The target is a PadR family transcriptional regulator from Bradyrhizobium sp. Leo170.

Target sequence: MDQIGQLEQMVMLAIQRLHPSAYGISLQKELKVRTGREYSVGTIYAVLDKIERKGFVKPKQGEATPERGGRAKIYFNLTAQGQAALQASLSAIDNLRANTRFAPVMS

Starting minibinder: SSLEKELTRFKKDLMYGDYEKLDYREPPYRAFKKKKRKYKRFIRKELGKLSKKVAKALIDALENGDFDGNSNGEADKLLKKLLKIAAKA

A model of the two together, with the target as the first chain:
């Protein structure tokens, strides 16, 4: 119920990595580069809508650009609540990873 | 049936639509939200005639389900189950 889903965490991390230029296509590209997974833009928007409803991100209409015929993009930034929730979720994972050993993977 | 076709079209359009090539009149994220609201109204109206509980369950899955971009997500599975139930009615 209060957990941040894995894709939600990844999108929120990508938003922070791309700050201040996180929008649908840039998020899709960042996730592909960093995770190797290609998500549809519709999936990205569904996640953004969900975390917006939770209060974790705030959309902001950016300036129009000539390349898009004057139409502005919607950019996304983490709220203070979103940053805190993300940090808490990642810290919980880091605590579980502490002193956890795995067999070496050798090629 | 016509209802199954509409729900299938809804799933494809919402999850795999090309929001970045839509009309320039509004930003793509806003277009996504409008389309989602349209499909929620459709679900309430058409599935609500058969079962308000089923329609609510599908809307809850759309709002709160995991979205990983593949066809085997929880929302897709729930939609398939609900369509089977509706077809038997």
């Amino acid at each position: 119920m209060d957990q941040i889903g894995q894709l939600e965490q990844m999108v929120m991390l990508a938003i922070q990595r791309l700050h201040p230029s996180a929008y649908g296509i840039s998020l899709q590209k960042e996730l592909k580069v960093r995770t190797g997974r290609e998500y549809s833009v519709g999936t990205i928007y569904a996640v953004l809508d969900k975390i917006e409803r939770k209060g974790f991100v705030k959309p902001k209409q950016g300036e129009a650009t000539p390349e898009r015929g004057g139409r502005a993009k919607i950019y996304f930034n983490l709220t203070a609540q979103g940053q805190a929730a993300l940090q808490a979720s990642l810290s919980a994972i880091d605590n579980l990873r502490a002193n956890t050993r795995f067999a070496p993977v050798m090629s | 049936s016509s209802l199954e076709k509409e729900l299938t079209r809804f799933k494809k359009d919402l999850m795999y639509g090309d929001y970045e090539k839509l009309d320039y009149r509004e930003p793509p994220y806003r277009a996504f939200k409008k389309k989602k609201r349209k499909y929620k109204r459709f679900i309430r109206k058409e599935l609500g005639k058969l079962s308000k509980k089923v329609a609510k369950a599908l809307i809850d899955a759309l709002e709160n389900g995991d979205f990983d971009g593949n066809s085997n997500g929880e929302a897709d599975k729930l939609l398939k189950k609900l369509l089977k139930i509706a077809a038997k009615a």

All structures and binding effects here come from computation, not experiment.

What happens on changing the binder's methionine 15 to phenylalanine, glutamate 26 to glycine and aspartate 68 to tyrosine?

The mutant is predicted to bind far more tightly and becomes the parent for subsequent replacements. In the first helix, Phe15 keeps methionine's contacts with target Ser40 and Thr43, adding packing against Ala46 and a backbone hydrogen bond with Gly42. In the loops, Gly26 loses a hydrogen bond to target Arg71, and Tyr68 finds no lasting partner. Phe15's ring may cover the target helix better, though its contribution is not isolated.

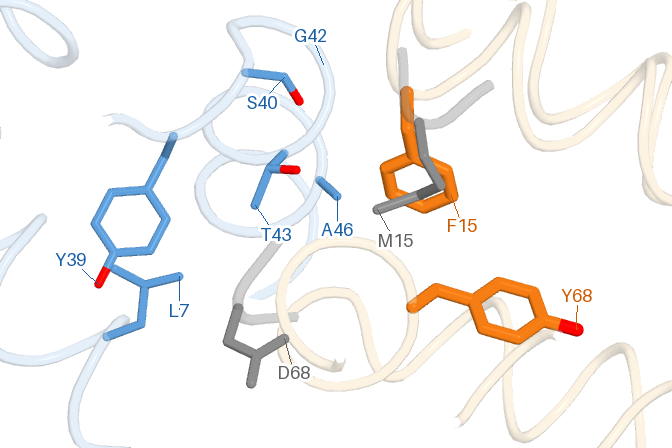
Methionine 15 to phenylalanine and aspartate 68 to tyrosine, old side chains gray and new orange, with target Leu7, Ser40, Thr43 and Ala46 in blue. Here and below, any dashes link polar atoms that lie close in one sampled model; the text counts only contacts that most of the models share.

How about leucine 22 to tryptophan, tyrosine 29 to aspartate and asparagine 70 to threonine?

This mutant ranks far worse, with no reliable binding position. The parent's Tyr29, in the second helix, rests against target Tyr45, Leu48, Asp49, Ile74 and Phe76 and hydrogen-bonds to Glu52. Aspartate would plausibly underfill this pocket and repel its acids.

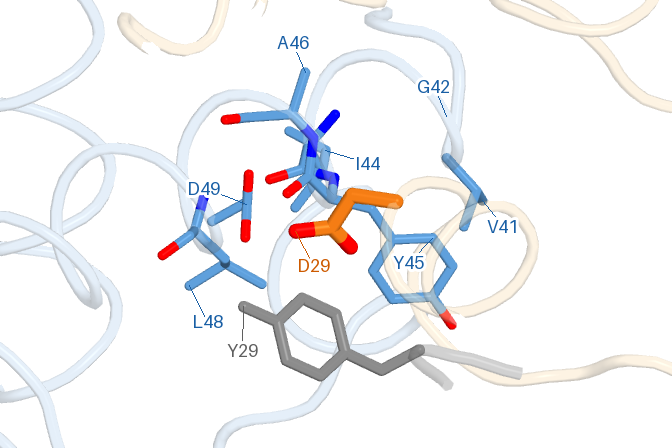
Tyrosine 29 to aspartate, overlaid on the parent's pose, near target Tyr45, Leu48 and Asp49.

What comes of glutamate 20 to arginine, phenylalanine 32 to tyrosine and aspartate 66 to glutamate?

Predicted affinity is about unchanged, so the parent stays. Arg20 still touches target Ile25, and Tyr32 still covers target Tyr45 and Ala46. Glu66 loses a salt bridge to target Lys50, which instead hydrogen-bonds to the binder's Gly65 backbone.

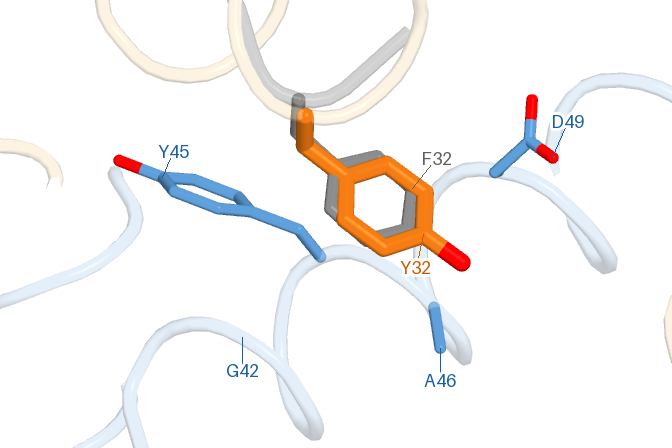
Phenylalanine 32 to tyrosine beside target Tyr45, Ala46 and Asp49.

And phenylalanine 15 to alanine, tyrosine 29 to glutamine and arginine 30 to lysine?

These are expected to reduce affinity greatly, and the complex cannot be modelled with confidence. Removing the rings that cover target Thr43 and fill the pocket beside target Tyr45 is a likely cause.

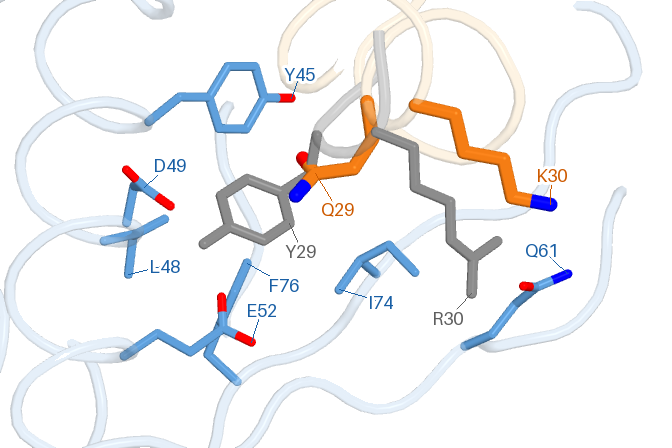
Tyrosine 29 to glutamine and arginine 30 to lysine, overlaid on the parent's pose, near target Tyr45 and Gln61.

What do tyrosine 29 to leucine and aspartate 66 to glutamate do?

The mutant is predicted to bind more weakly. Leu29 loses tyrosine's hydrogen bonds and its packing against target Leu48 and Ile74, while Glu66 again forfeits the salt bridge. Since Glu66 appeared earlier in a neutral mutant, position 29 probably needs more than a hydrophobic side chain.

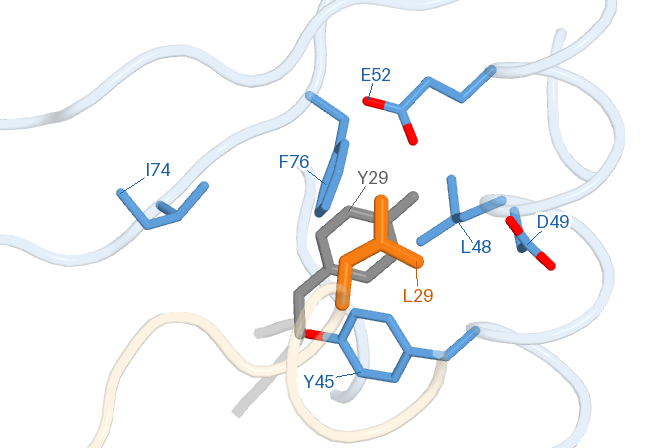
Tyrosine 29 to leucine among target Tyr45, Leu48, Ile74 and Phe76.

What about lysine 11 to phenylalanine with lysine 34 to arginine?

This pair ranks better and is carried forward. Neither position holds a target contact before or after, so the gain has no direct explanation. Elsewhere, binder Glu20 gains a salt bridge to target Arg68, and target Arg53 trades its salt bridge with binder Glu63 for a hydrogen bond with binder Asn64.

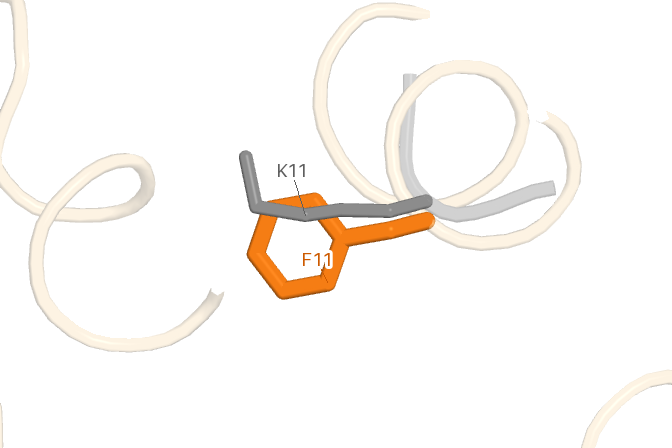
Lysine 11 to phenylalanine, with no target residue near enough to draw.

How do phenylalanine 15 to methionine, tyrosine 39 to phenylalanine and leucine 50 to lysine fare?

They are expected to reduce affinity. Met15 packs against target Gly42 instead of Ala46, and the binder shifts, losing backbone hydrogen bonds to target Lys50 and Arg53. Binder positions 39 and 50 lie outside the interface, making the missing ring the likelier cause.

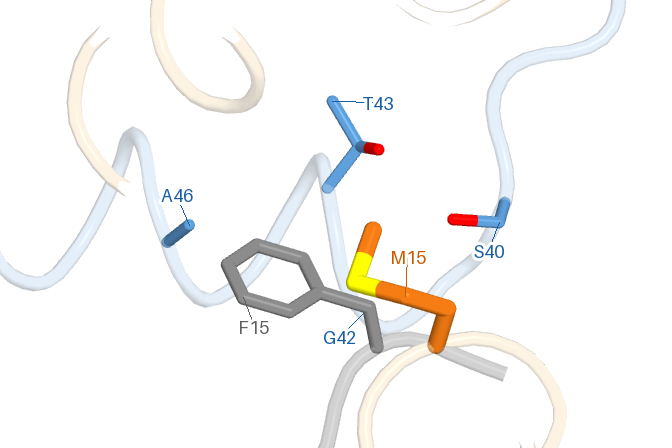
Phenylalanine 15 to methionine beside target Gly42, Thr43 and Ala46.

What if leucine 50 to lysine comes with alanine 75 to arginine?

The mutant is predicted to bind more tightly and becomes the parent. Neither new side chain steadily engages the target, suggesting an indirect effect. In the binder's loop, Tyr68 now settles against target Gln6, Leu7 and Met10, while Phe67 leaves target Leu7 and Thr43 and binder Asp66 loses its salt bridge.

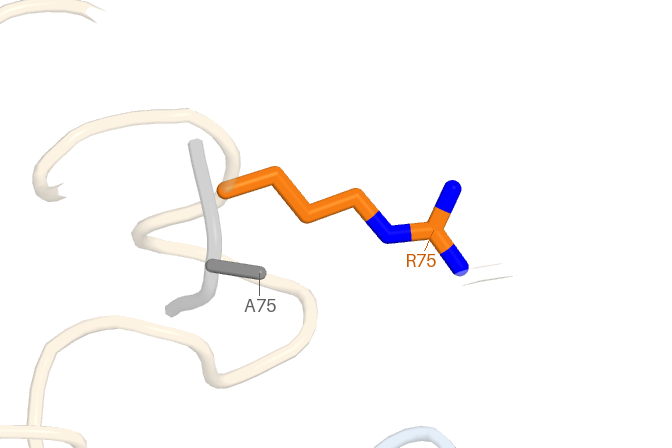
Alanine 75 to arginine, the old binder overlaid on the new pose, with no target residue nearby.

What follows from glutamate 63 to aspartate and serine 71 to alanine?

The mutant ranks far worse, and its placement is uncertain. Alanine lacks the hydroxyl with which Ser71 hydrogen-bonds to target Arg37. Shortening Glu63, in the third helix, might also disturb its backbone hydrogen bond to target Arg53.

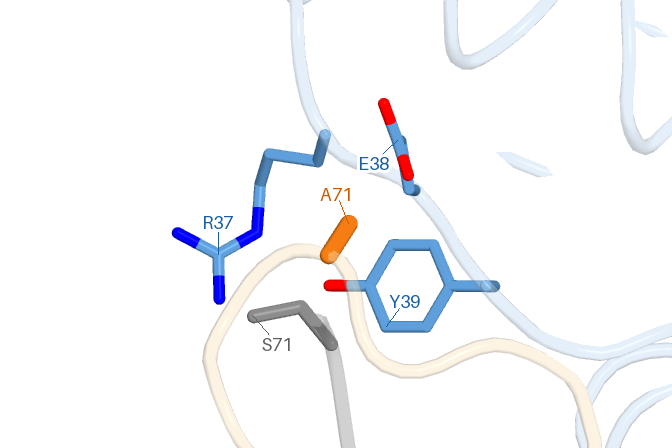
Serine 71 to alanine, overlaid on the parent's pose, near target Arg37, Glu38 and Tyr39.

And lysine 21 to glutamate with phenylalanine 32 to isoleucine?

Binding is predicted to be much weaker, and no dependable complex emerges. The parent's Lys21 only grazes target Arg71, whereas Phe32 lies against target Tyr45, Ala46 and Asp49. Branched isoleucine may be a poor substitute for that flat ring.

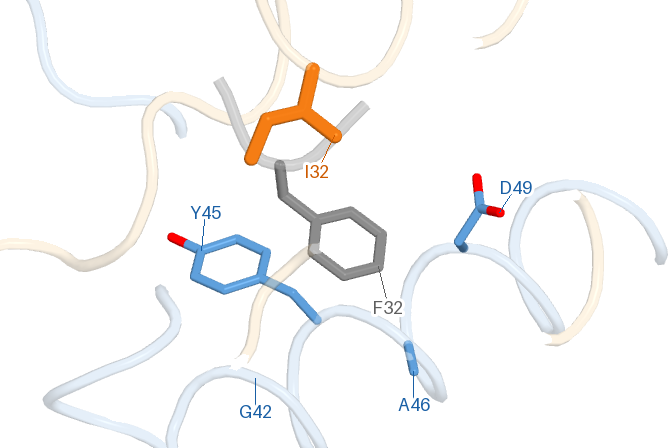
Phenylalanine 32 to isoleucine near target Tyr45, Ala46 and Asp49.

How about glutamate 20 to alanine, lysine 21 to tryptophan and arginine 30 to histidine?

Together they rank far worse. Ala20 no longer reaches target Ile25, Trp21 finds no partner, and His30 exchanges a hydrogen bond to target Gln61 for packing against Ile74. The binder shifts, and its Lys33 loses a salt bridge to target Asp49.

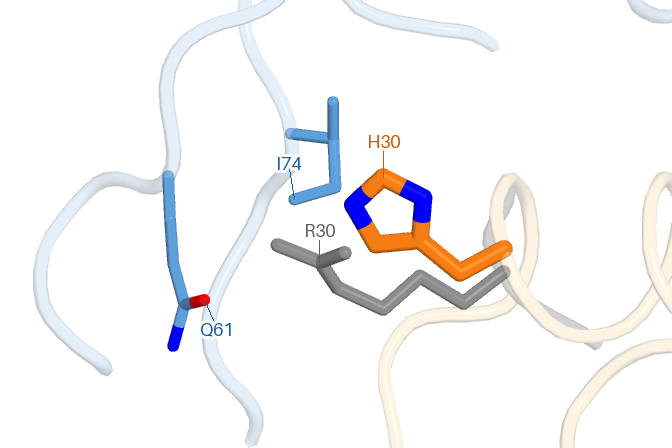
Arginine 30 to histidine beside target Gln61 and Ile74.

What do phenylalanine 15 to glutamine and phenylalanine 32 to methionine bring?

A large drop in affinity is expected, with no convincing bound arrangement. Both parent rings press on target Ala46, and flexible chains probably cover this small residue's surroundings less well.

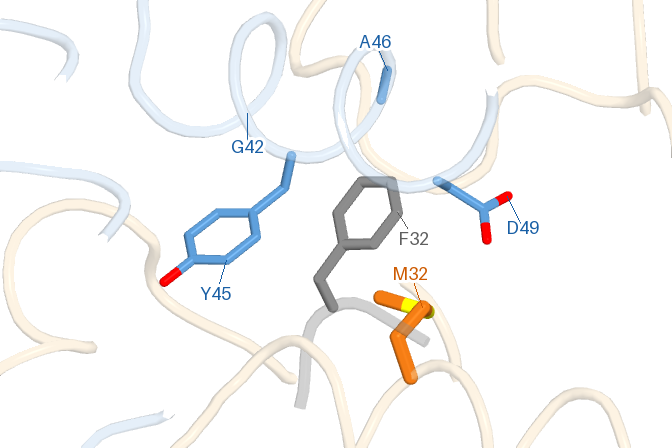
Phenylalanine 32 to methionine near target Tyr45 and Ala46.

What if phenylalanine 15 to methionine accompanies proline 27 to aspartate?

The mutant ranks worse. Met15 loses packing against target Thr43, and Asp27 gives up most of proline's contact with target Ala72 and Ile74. Nearby binder residues Tyr29 and Arg30 also lose contacts, perhaps because rigid proline helps position the second helix.

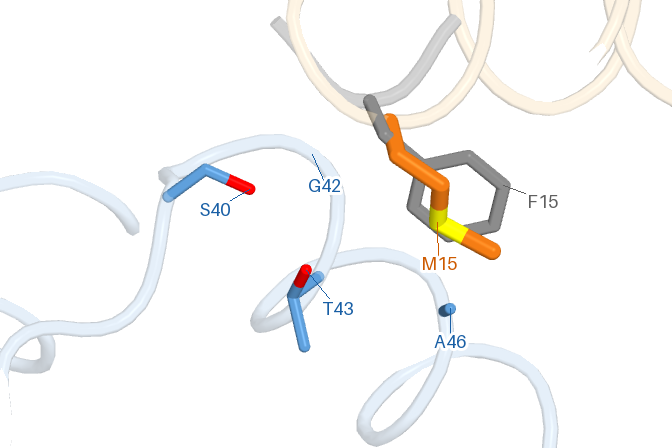
Phenylalanine 15 to methionine beside target Ser40, Thr43 and Ala46.

How do leucine 14 to isoleucine and tyrosine 68 to tryptophan compare with the parent?

This mutant is predicted to bind far more weakly and cannot be placed reliably. The parent's Leu14 only brushes the target, but Tyr68 nestles against target Gln6, Leu7 and Met10 and hydrogen-bonds to Arg37. Tryptophan may be too bulky there.

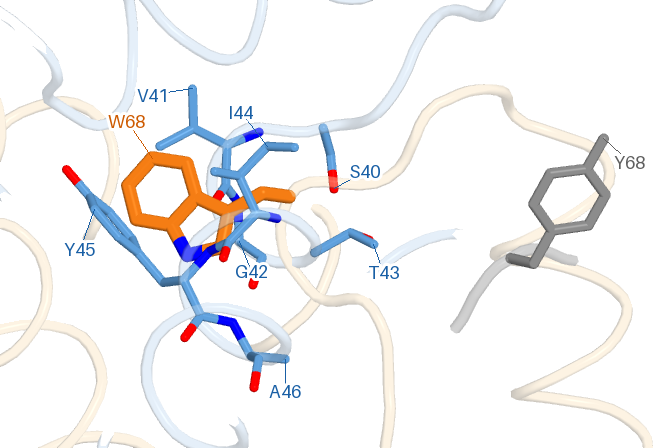
Tyrosine 68 to tryptophan, overlaid on the parent's pose, with target Ser40 through Ala46.

What about phenylalanine 32 to tyrosine with phenylalanine 67 to tryptophan?

The pair ranks far worse. Tyr32 keeps its packing, but Trp67 loses target Val47, and neighboring Tyr68 loses target Gln6 and Met10. Given Tyr32's earlier appearance in a neutral mutant, distortion of the loop by tryptophan seems the likelier cause.

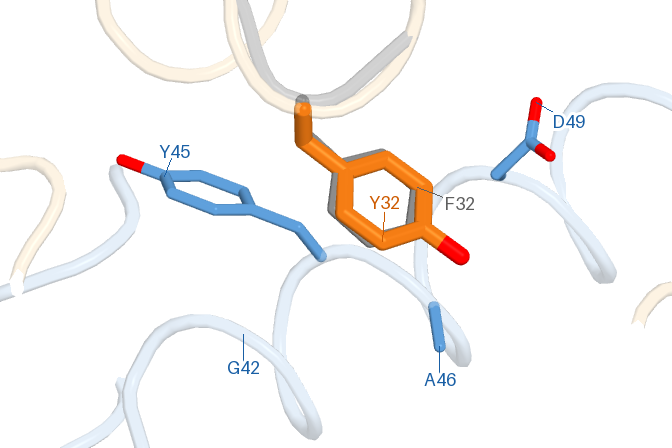
Phenylalanine 32 to tyrosine near target Gly42, Tyr45 and Ala46.

And phenylalanine 32 to tyrosine with lysine 33 to glutamate?

These replacements are expected to reduce affinity sharply, leaving the binding geometry unresolved. The parent's Lys33 forms salt bridges with target Asp49 and Glu52, so reversing its charge probably turns attraction into repulsion.

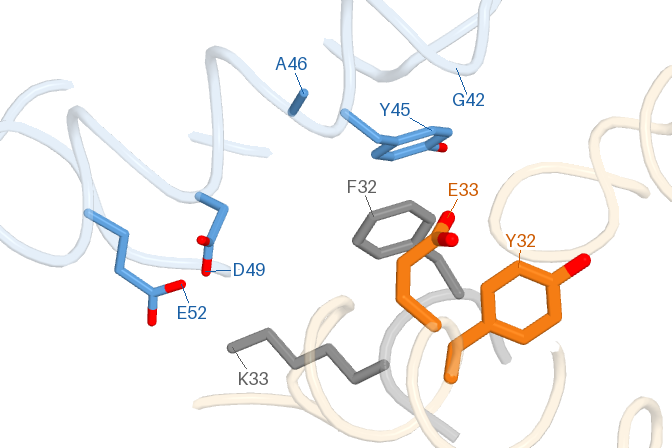
Phenylalanine 32 to tyrosine and lysine 33 to glutamate near target Tyr45, Asp49 and Glu52.

What comes of leucine 14 to methionine and phenylalanine 67 to arginine?

The mutant ranks far worse and yields no trustworthy complex. In the parent, Phe67 covers target Ala46 and Val47, a nonpolar patch likely to suit a charged side chain poorly. A contribution from position 14 cannot be excluded.

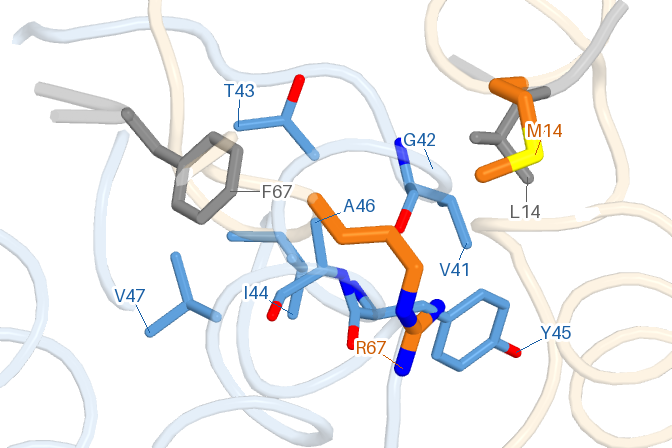
Phenylalanine 67 to arginine and leucine 14 to methionine, overlaid on the parent's pose, near target Gly42, Ala46 and Val47.

What happens with lysine 21 to histidine and arginine 30 to tyrosine?

Weaker binding is predicted. His21 stays clear of the target, while Tyr30, like histidine at that position, leans on target Ile74 and loses the hydrogen bond to Gln61. Arginine's long polar reach appears more useful here than a ring.

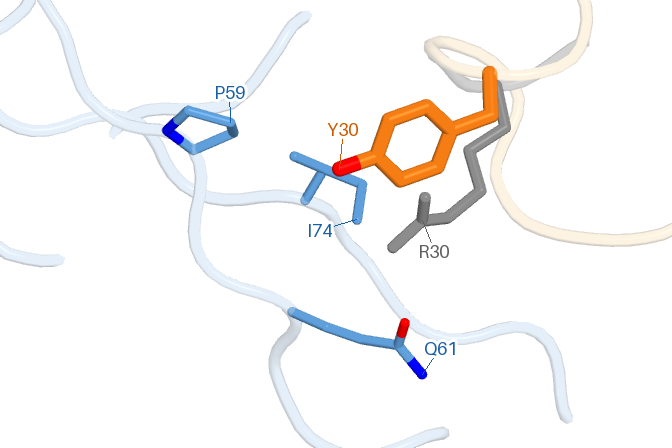
Arginine 30 to tyrosine beside target Pro59, Gln61 and Ile74.

Which design ranks best overall?

It combines lysine 11 to phenylalanine, methionine 15 to phenylalanine, glutamate 26 to glycine, lysine 34 to arginine, leucine 50 to lysine, aspartate 68 to tyrosine and alanine 75 to arginine, and is predicted to bind far more tightly than the start.

Its sequence: SSLEKELTRFFKDLFYGDYEKLDYRGPPYRAFKRKKRKYKRFIRKELGKKSKKVAKALIDALENGDFYGNSNGERDKLLKKLLKIAAKA

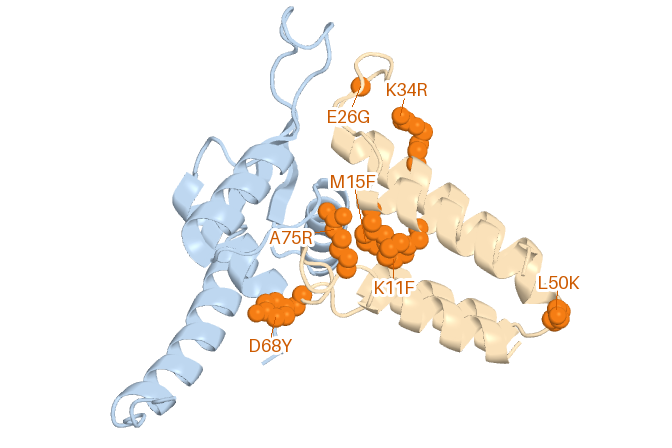
The final complex, target pale blue and binder pale orange, with side chains that differ from the start as orange spheres.

What does this target want from a binder?

The predictions favor aromatic rings around the target helix carrying Thr43 to Asp49: phenylalanine at binder positions 15 and 67, phenylalanine or possibly tyrosine at 32, and tyrosine at 29, where it both packs and hydrogen-bonds. Binder Tyr68 extends the interface to target Leu7 and Met10. Around this core, they favor Pro27 against target Ile74, a positive Lys33 facing target Asp49 and Glu52, Arg30 reaching target Gln61, and Ser71 bonding to target Arg37.

Because replacements come in groups, each preference is an inference. The predictions argue against removing the core rings, enlarging 67 or 68 to tryptophan, putting charge on the nonpolar patch, or facing the target's acids with acids at 29 or 33.